Mutating a minibinder against Paenibacillus signal peptidase I

The starting design is an 81-residue minibinder that lies against the N-terminal helix of its target, signal peptidase I from Paenibacillus. All structures and changes in binding described here are computed, not measured.

Target: MHDIAPLVAGWIDQRGRIELPSFGISMYPLIQQGNVSTFVKVSSEELRIGDVCLFITQQELMVAHRLRAIVTKDGETQYIFKGDTSYANDDPVPYKRIIGRFVRVNRNGVWLTPDHWKFRIFSWLAMHMPKWPGLMNRYIRSRWGHA

Starting design: MSKLKVSPKALKAFEKYLEEVIEELEKSGHSQASFFKEQLDEFRKTKDIYKTLKNITDNLKDYSEKVYDILEKMLQLFYFQ

Backbone model:
Amino acid sequence: MHDIAPLVAGWIDQRGRIELPSFGISMYPLIQQGNVSTFVKVSSEELRIGDVCLFITQQELMVAHRLRAIVTKDGETQYIFKGDTSYANDDPVPYKRIIGRFVRVNRNGVWLTPDHWKFRIFSWLAMHMPKWPGLMNRYIRSRWGHA
Amino acid sequence: MSKLKVSPKALKAFEKYLEEVIEELEKSGHSQASFFKEQLDEFRKTKDIYKTLKNITDNLKDYSEKVYDILEKMLQLFYFQ
Repeated sequence: MHDIAPLVAGWIDQRGRIELPSFGISMYPLIQQGNVSTFVKVSSEELRIGDVCLFITQQELMVAHRLRAIVTKDGETQYIFKGDTSYANDDPVPYKRIIGRFVRVNRNGVWLTPDHWKFRIFSWLAMHMPKWPGLMNRYIRSRWGHA
Repeated sequence: MSKLKVSPKALKAFEKYLEEVIEELEKSGHSQASFFKEQLDEFRKTKDIYKTLKNITDNLKDYSEKVYDILEKMLQLFYFQ
């Protein structure tokens, strides 16, 4: 079995943090392709709507997406994530699938945090503007070619 | 069920990073230097990046930031392959 997720989970358990490179555009512009992101261990009590987390989807993919909702289903707490450029929510997952919380990204040698004013604006747009994913995907396509 | 393709370039880079970790651990006198030497010897025989990373992850200790930086590069080689 060559699944990286258990290695990453063990790493965070021991060190408390891990730095991972990103591919794809799902969290553009916060996390861009080739950036290195830092994730830290996070308890269920610390999670807030708007956090970006590394987690395992119901399709067994390790991704980093934004927490959009916390709901109760059949007496169990479920977490609903969505990529900022994604058109639909991910399937709900329980806390045990959440590996860590995003705290910063390295872009061209500079560390940036999500509380930077530009990222606060982008995060708000990603969460509240229905057309945001479409605008971002069109912008990405025009700047870097085909999606 | 997932399979990783491992290029000869990635194998060489992984081995070099293992050697760098050993060198840094020896400089600091860290007890884990012998563990990593065993991992290097086994890696040279098996060329198995995943097995080596799993053994390292299962036995992680409190290393210096420099050692952890090298280890993260090794993980990134596996992650990107």

The binder's third helix rests on target Leu7 through Tyr50, Lys54 and Thr57. Its fourth helix surrounds target Trp11 with Tyr68, Leu71, Glu72 and Leu75, while Glu65 and Glu72 form salt bridges to target Arg15. The binder's tail, Phe78 to Phe80, reaches target Ile4, Pro21 and Phe23. Each mutant is made from, and compared with, the best design so far, called the working design.

1. What Glu72Leu with Phe80Tyr does to predicted binding is essentially nothing, and neither mutation is kept. Leu72 packs against target Ile18, giving up the contact with Trp11 and the salt bridge to Arg15, but also escaping the like charge of Glu19. These effects may cancel. Tyr80 touches target Pro21 and Phe23 as phenylalanine did.

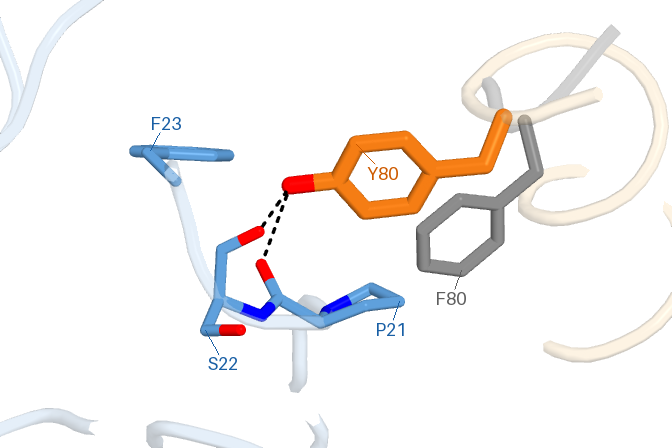
Phe80Tyr beside target Pro21, Ser22 and Phe23, with the old side chain gray, the new one orange and target residues blue. Dashes in these pictures mark polar contacts in a single prediction; the text follows the consensus of the predictions, so the two can differ.

2. Introducing Leu60Ser and Leu71Ile leaves predicted affinity about the same, so the working design stands. In a binder loop, Ser60 trades packing on target Trp11 and Gln14 for a hydrogen bond to Gln14. Ile71 maintains leucine's contact with Trp11.

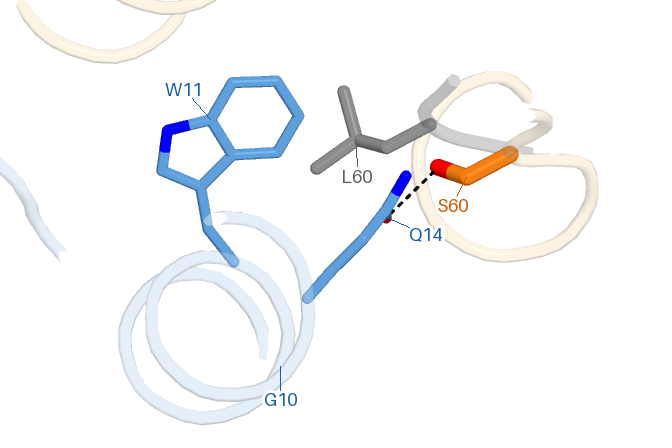
Leu60Ser with target Gly10, Trp11 and Gln14.

3. Consider Leu71Met with Glu72Val, which improves predicted binding and becomes the working design. Both new side chains lie against target Trp11, and binder Thr57 gains a hydrogen bond to it. Valine gives up the bridge to target Arg15 but removes an acid from beside Glu19. A nonpolar surround plausibly suits the indole ring, though neither mutation can be credited alone.

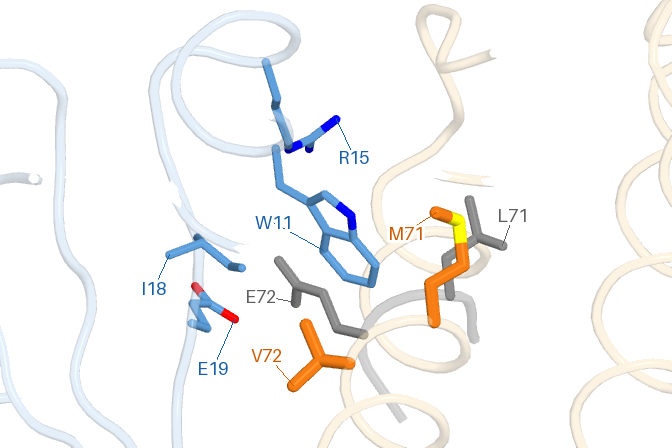
Glu72Val and Leu71Met with target Trp11, Arg15, Ile18 and Glu19.

4. The effect of Leu4Ser with Val72Glu is to reduce predicted binding. Glu72 recovers its bridge to target Arg15 but again sits near Glu19, and binder Thr57 loses hold of target Trp11. Charge repulsion is a possible cause. Binder position 4 makes no lasting contact either way, although an indirect effect cannot be excluded.

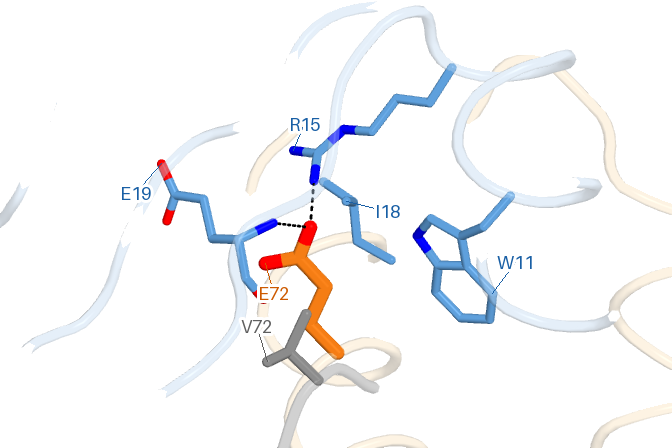
Val72Glu with target Trp11, Arg15, Ile18 and Glu19.

5. Introducing Lys61Pro, Tyr68His and Gln76Val sharply lowers predicted affinity, leaving no reliable model of the complex. In the working design, Tyr68 leans on target Arg15 and Gln76 on Pro21, while Lys61 only grazes target Gln14. Lost packing or a loop constrained by proline could be responsible.

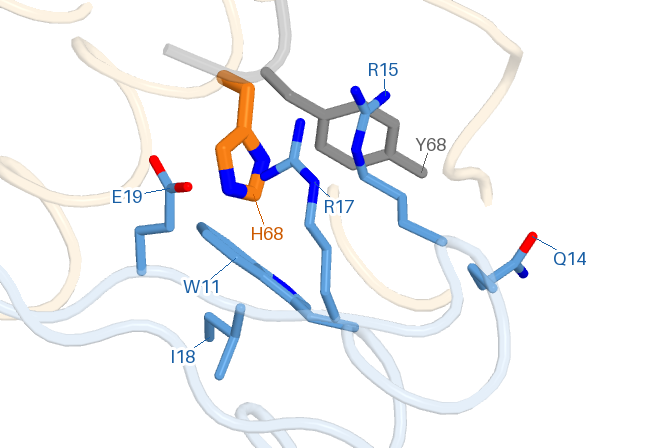
Tyr68His with target Trp11, Gln14, Arg15 and Glu19.

6. Consider Lys54Val, Tyr68Arg and Leu75Gln, which together greatly worsen predicted binding and leave the binder's placement uncertain. Lys54 only brushed target Leu7, but Leu75 occupied the hydrophobic patch of target Ile4, Leu7 and Trp11, where a polar amide would probably fit poorly. Arg68 would also bring positive charge toward target Arg15.

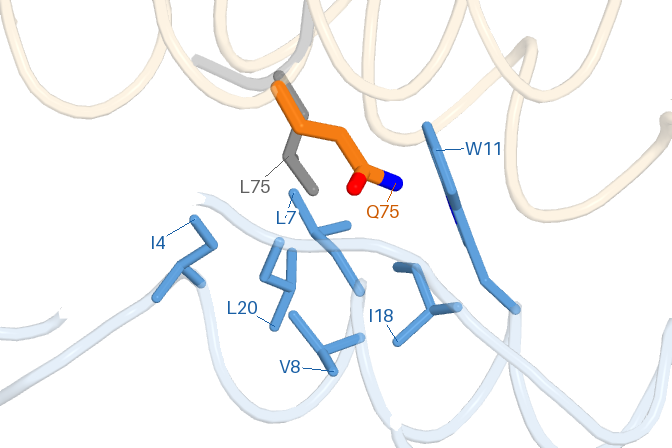
Leu75Gln, laid onto the earlier design's pose, with target Ile4, Leu7, Val8 and Trp11.

7. With Leu4Ser and Phe78Tyr, predicted binding falls steeply. Tyr78 still packs on target Ile4 and adds a hydrogen bond to the His2 backbone, while Ser4 stays clear of the target. Elsewhere, binder Leu60 loses target Trp11 and Gln14, and binder Asp62 loses its hydrogen bond to Gln14. The contacts at the mutated sites do not explain so large a fall.

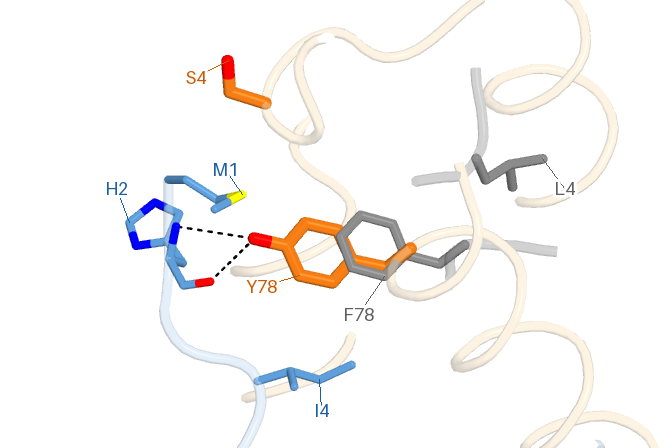
Phe78Tyr and Leu4Ser with target Met1, His2 and Ile4.

8. Introducing Leu60Asp, Asp62Thr and Leu75Phe raises predicted affinity, and all three are carried forward. Phe75 retains leucine's contacts with target Ile4, Leu7 and Trp11 and extends to Val8 and Ile18. The binder shifts, and its Gln76 hydrogen-bonds to the backbone of target Glu19. Asp60 and Thr62 largely let go of the target, so fuller coverage of the hydrophobic patch is a likely explanation, though untested alone.

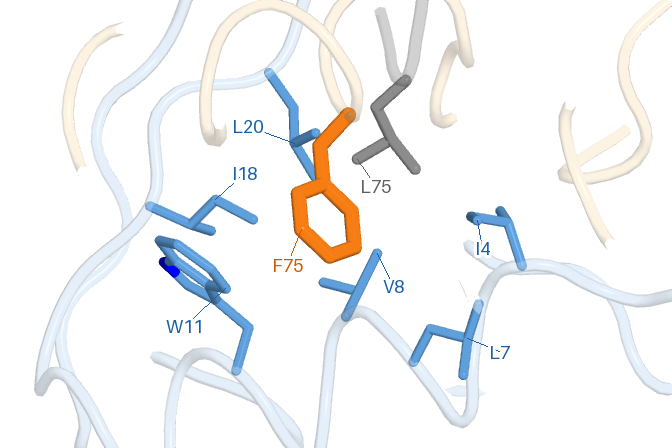
Leu75Phe with target Ile4, Leu7, Val8, Trp11 and Ile18.

9. Consider Phe36Tyr with Met71Ile, which worsens predicted binding despite new salt bridges to target Arg15 and Arg17. Binder position 36 stays off the interface. Ile71 still touches target Trp11, but binder Val72 no longer does, and binder Phe80 loses target Leu20. Isoleucine was tolerated in mutant 2, so any penalty may be relative to flexible methionine, or may come from Tyr36.

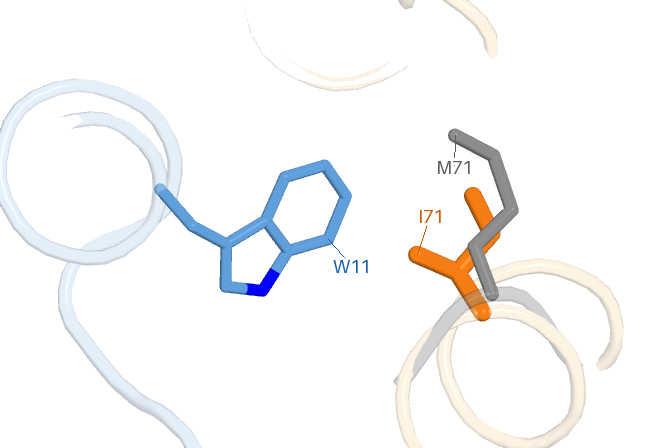
Met71Ile beside target Trp11.

10. What Asp60Glu with Glu65Lys does to predicted binding is reduce it severely, and no dependable pose remains. Asp60 had scarcely reached target Gln14, whereas Glu65 paired with target Arg15. Turning that attraction into repulsion is the more likely cause.

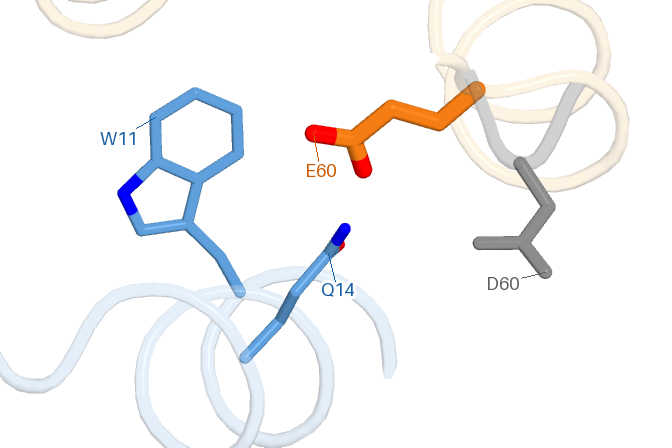
Asp60Glu, laid onto the earlier design's pose, with target Trp11 and Gln14.

11. Introducing Tyr50Arg and Phe78Tyr greatly lowers predicted affinity, and the binder cannot be placed with confidence. Tyr50 covered target His2, Ile4 and Leu7, and Phe78 also lay on Ile4. Both mutations add polarity beside a largely nonpolar surface, which may disfavor its burial.

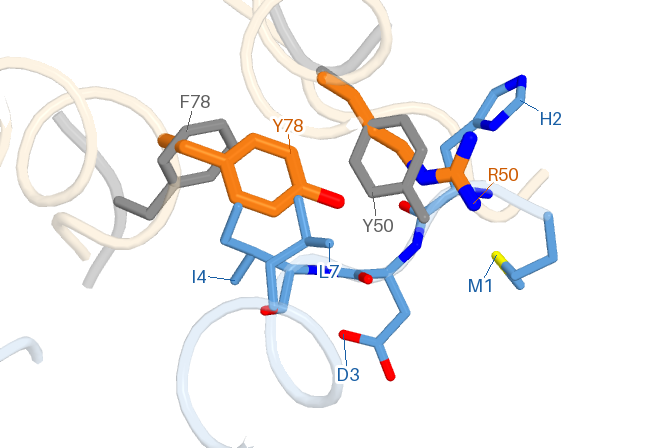
Tyr50Arg and Phe78Tyr, laid onto the earlier design's pose, with target His2, Ile4 and Leu7.

12. Consider Val72Ala, Phe78Met and Tyr79Trp, which markedly worsen predicted binding. Small Ala72 hardly reaches target Trp11, and Met78 lies on target Leu7 rather than Ile4. Bulky Trp79 gains target Ile4 and Leu20, but binder Phe75 loses Ile4 and binder Gln76 loses its hydrogen bond. The new packing seems to come at the expense of the established fit.

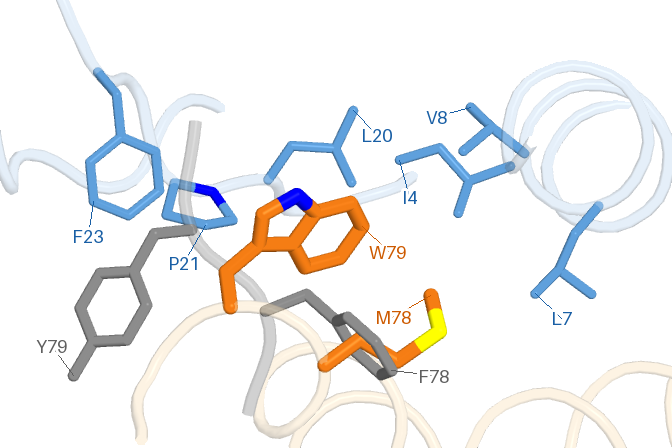
Tyr79Trp and Phe78Met, with the old binder laid onto the new pose, near target Ile4, Leu7, Leu20 and Pro21.

13. The pair Lys3Thr and Glu65Tyr reduces predicted binding substantially. Thr3 settles against target Met1, which lysine only skimmed, but Tyr65 forfeits the bridge to target Arg15 and finds no lasting partner. Binder Phe75 also slips off target Ile4. A new bridge from binder Asp69 to target Arg17 apparently does not compensate.

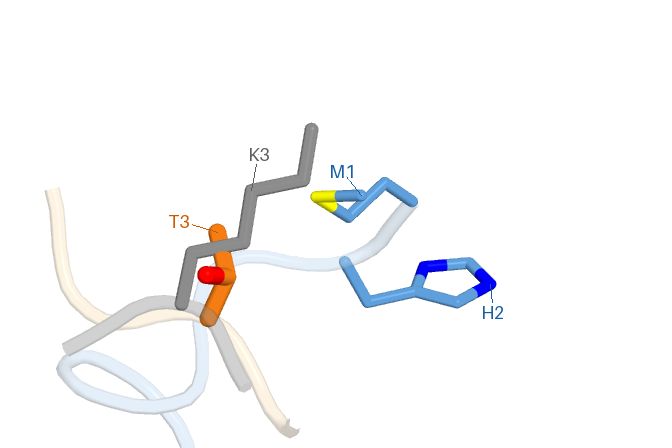
Lys3Thr with target Met1 and His2.

14. Introducing Tyr50Val and Tyr79Pro raises predicted affinity, giving a new working design. Val50 keeps only target His2, releasing Ile4 and Leu7, while Pro79 preserves tyrosine's contacts with target Pro21, Ser22 and Phe23. Added contacts therefore do not explain the gain. Proline may stiffen the tail in a useful shape, but its contribution is not isolated.

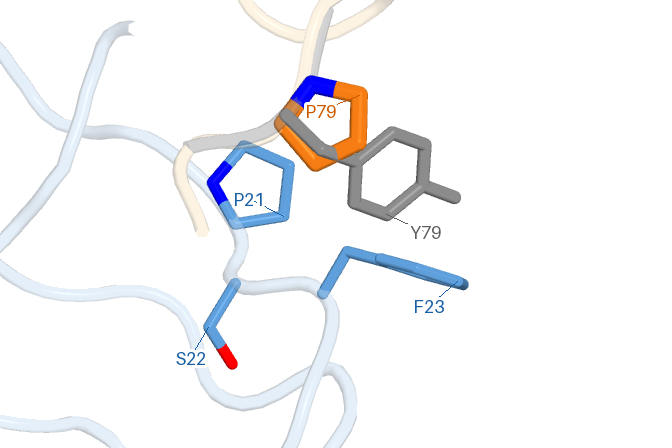
Tyr79Pro with target Pro21, Ser22 and Phe23.

15. Consider Val50Ile, Tyr68Trp and Gln81Phe, which together weaken predicted binding drastically and yield no trustworthy pose. Val50 had touched target His2, Tyr68 lay against target Trp11 and Arg15, and the Gln81 backbone bonded to that of target Met62 and Ala64. All three replacements are larger, so crowding is plausible.

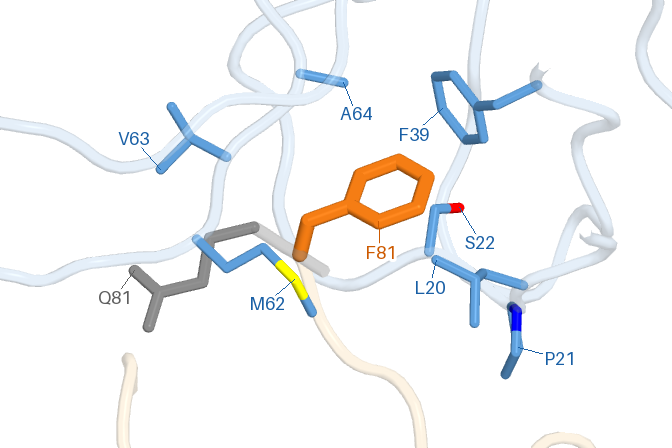
Gln81Phe with target Pro21, Phe39, Met62 and Ala64.

16. What Glu65Ala with Phe80Ile does to predicted binding is reduce it. Ala65 cannot pair with target Arg15. Phe80 had filled a pocket that includes target Leu20, Phe39, Leu54 and Met62. Ile80 keeps these and the backbone hydrogen bonds to target Pro21 and Phe23, but loses packing on Pro21, Ile31, Ser37 and Ala64. The missing bridge and the emptier pocket may both contribute.

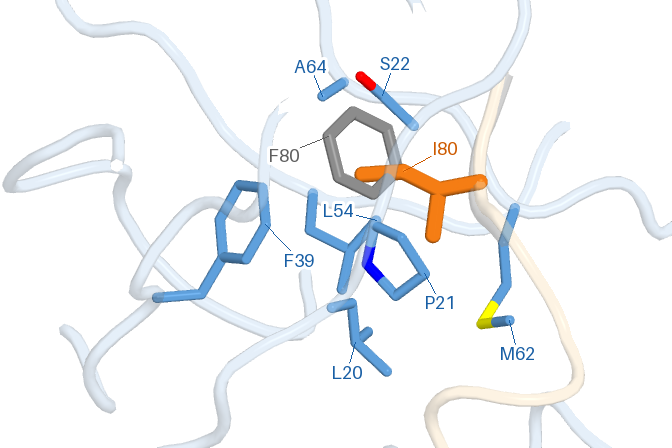
Phe80Ile with target Leu20, Phe39, Leu54, Met62 and Ala64.

17. Introducing Val72Trp, Pro79Asn and Gln81Lys sharply lowers predicted affinity. Trp72 spreads from target Trp11 to the charged Arg17 and Glu19, and Asn79 loses target Pro21. Lys81 keeps the backbone bond to target Met62 but exchanges that to Ala64 for one to Ser26. A less well seated tail could explain the result, as could excess bulk at binder position 72.

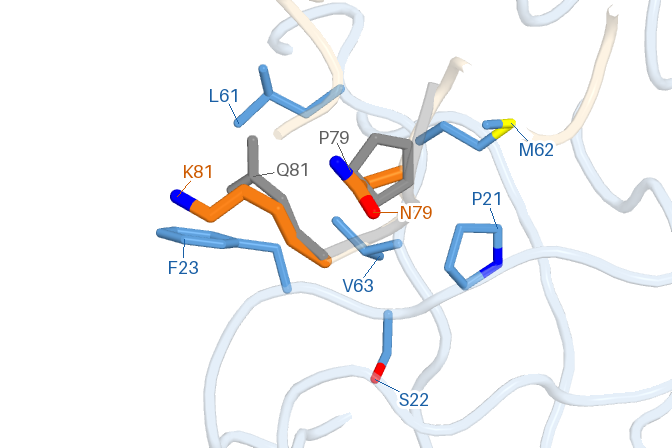
Gln81Lys and Pro79Asn with target Pro21, Ser22, Phe23 and Met62.

18. Consider Leu53Ala with Phe78Leu, which greatly worsens predicted binding and leaves no credible pose. Phe78 had rested on target Ile4, while Leu53 made only slight contact with Ile4 and Leu7. Shrinking both may remove cover from this patch or loosen the binder's own packing.

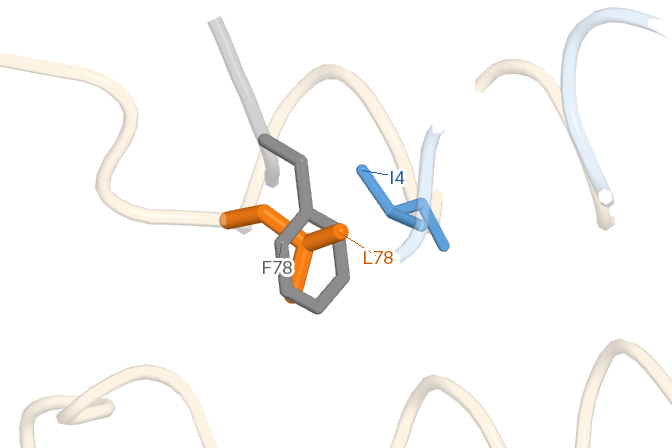
Phe78Leu, laid onto the earlier design's pose, beside target Ile4.

The best design overall is mutant 14, which carries Tyr50Val, Leu60Asp, Asp62Thr, Leu71Met, Glu72Val, Leu75Phe and Tyr79Pro. It is predicted to bind far better than the starting design, and its interface is modelled with confidence.

Final design: MSKLKVSPKALKAFEKYLEEVIEELEKSGHSQASFFKEQLDEFRKTKDIVKTLKNITDNDKTYSEKVYDIMVKMFQLFPFQ

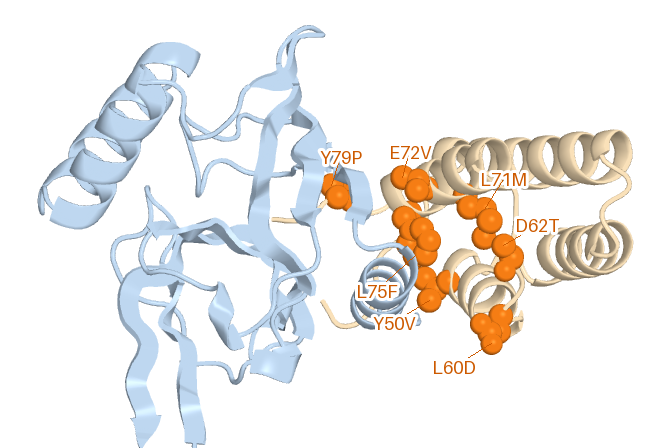
The final complex, with the target pale blue, the binder pale orange and side chains that differ from the start as orange spheres.

Against this target, the predictions favor two hydrophobic anchors. Binder Phe75 covers target Ile4, Leu7, Val8, Trp11 and Ile18, supported by Met71 and Val72 on Trp11 and Phe78 on Ile4. Binder Phe80 fills the pocket around target Leu20, Phe39, Leu54 and Met62, flanked by Pro79, with backbone hydrogen bonds from positions 80 and 81 securing the tail. At the edges, the models favor an acid at binder position 65 and tyrosine at 68, both facing target Arg15, glutamine at 76 for the target Glu19 backbone, and a compact valine at 50.

The predictions argue against polar groups on the hydrophobic patch, positive charge near target Arg15, an acid near target Glu19, smaller anchors, and replacing binder Tyr68 or Phe78. Because the mutations came in groups, each of these preferences is an inference, and added contacts alone do not ensure better predicted binding.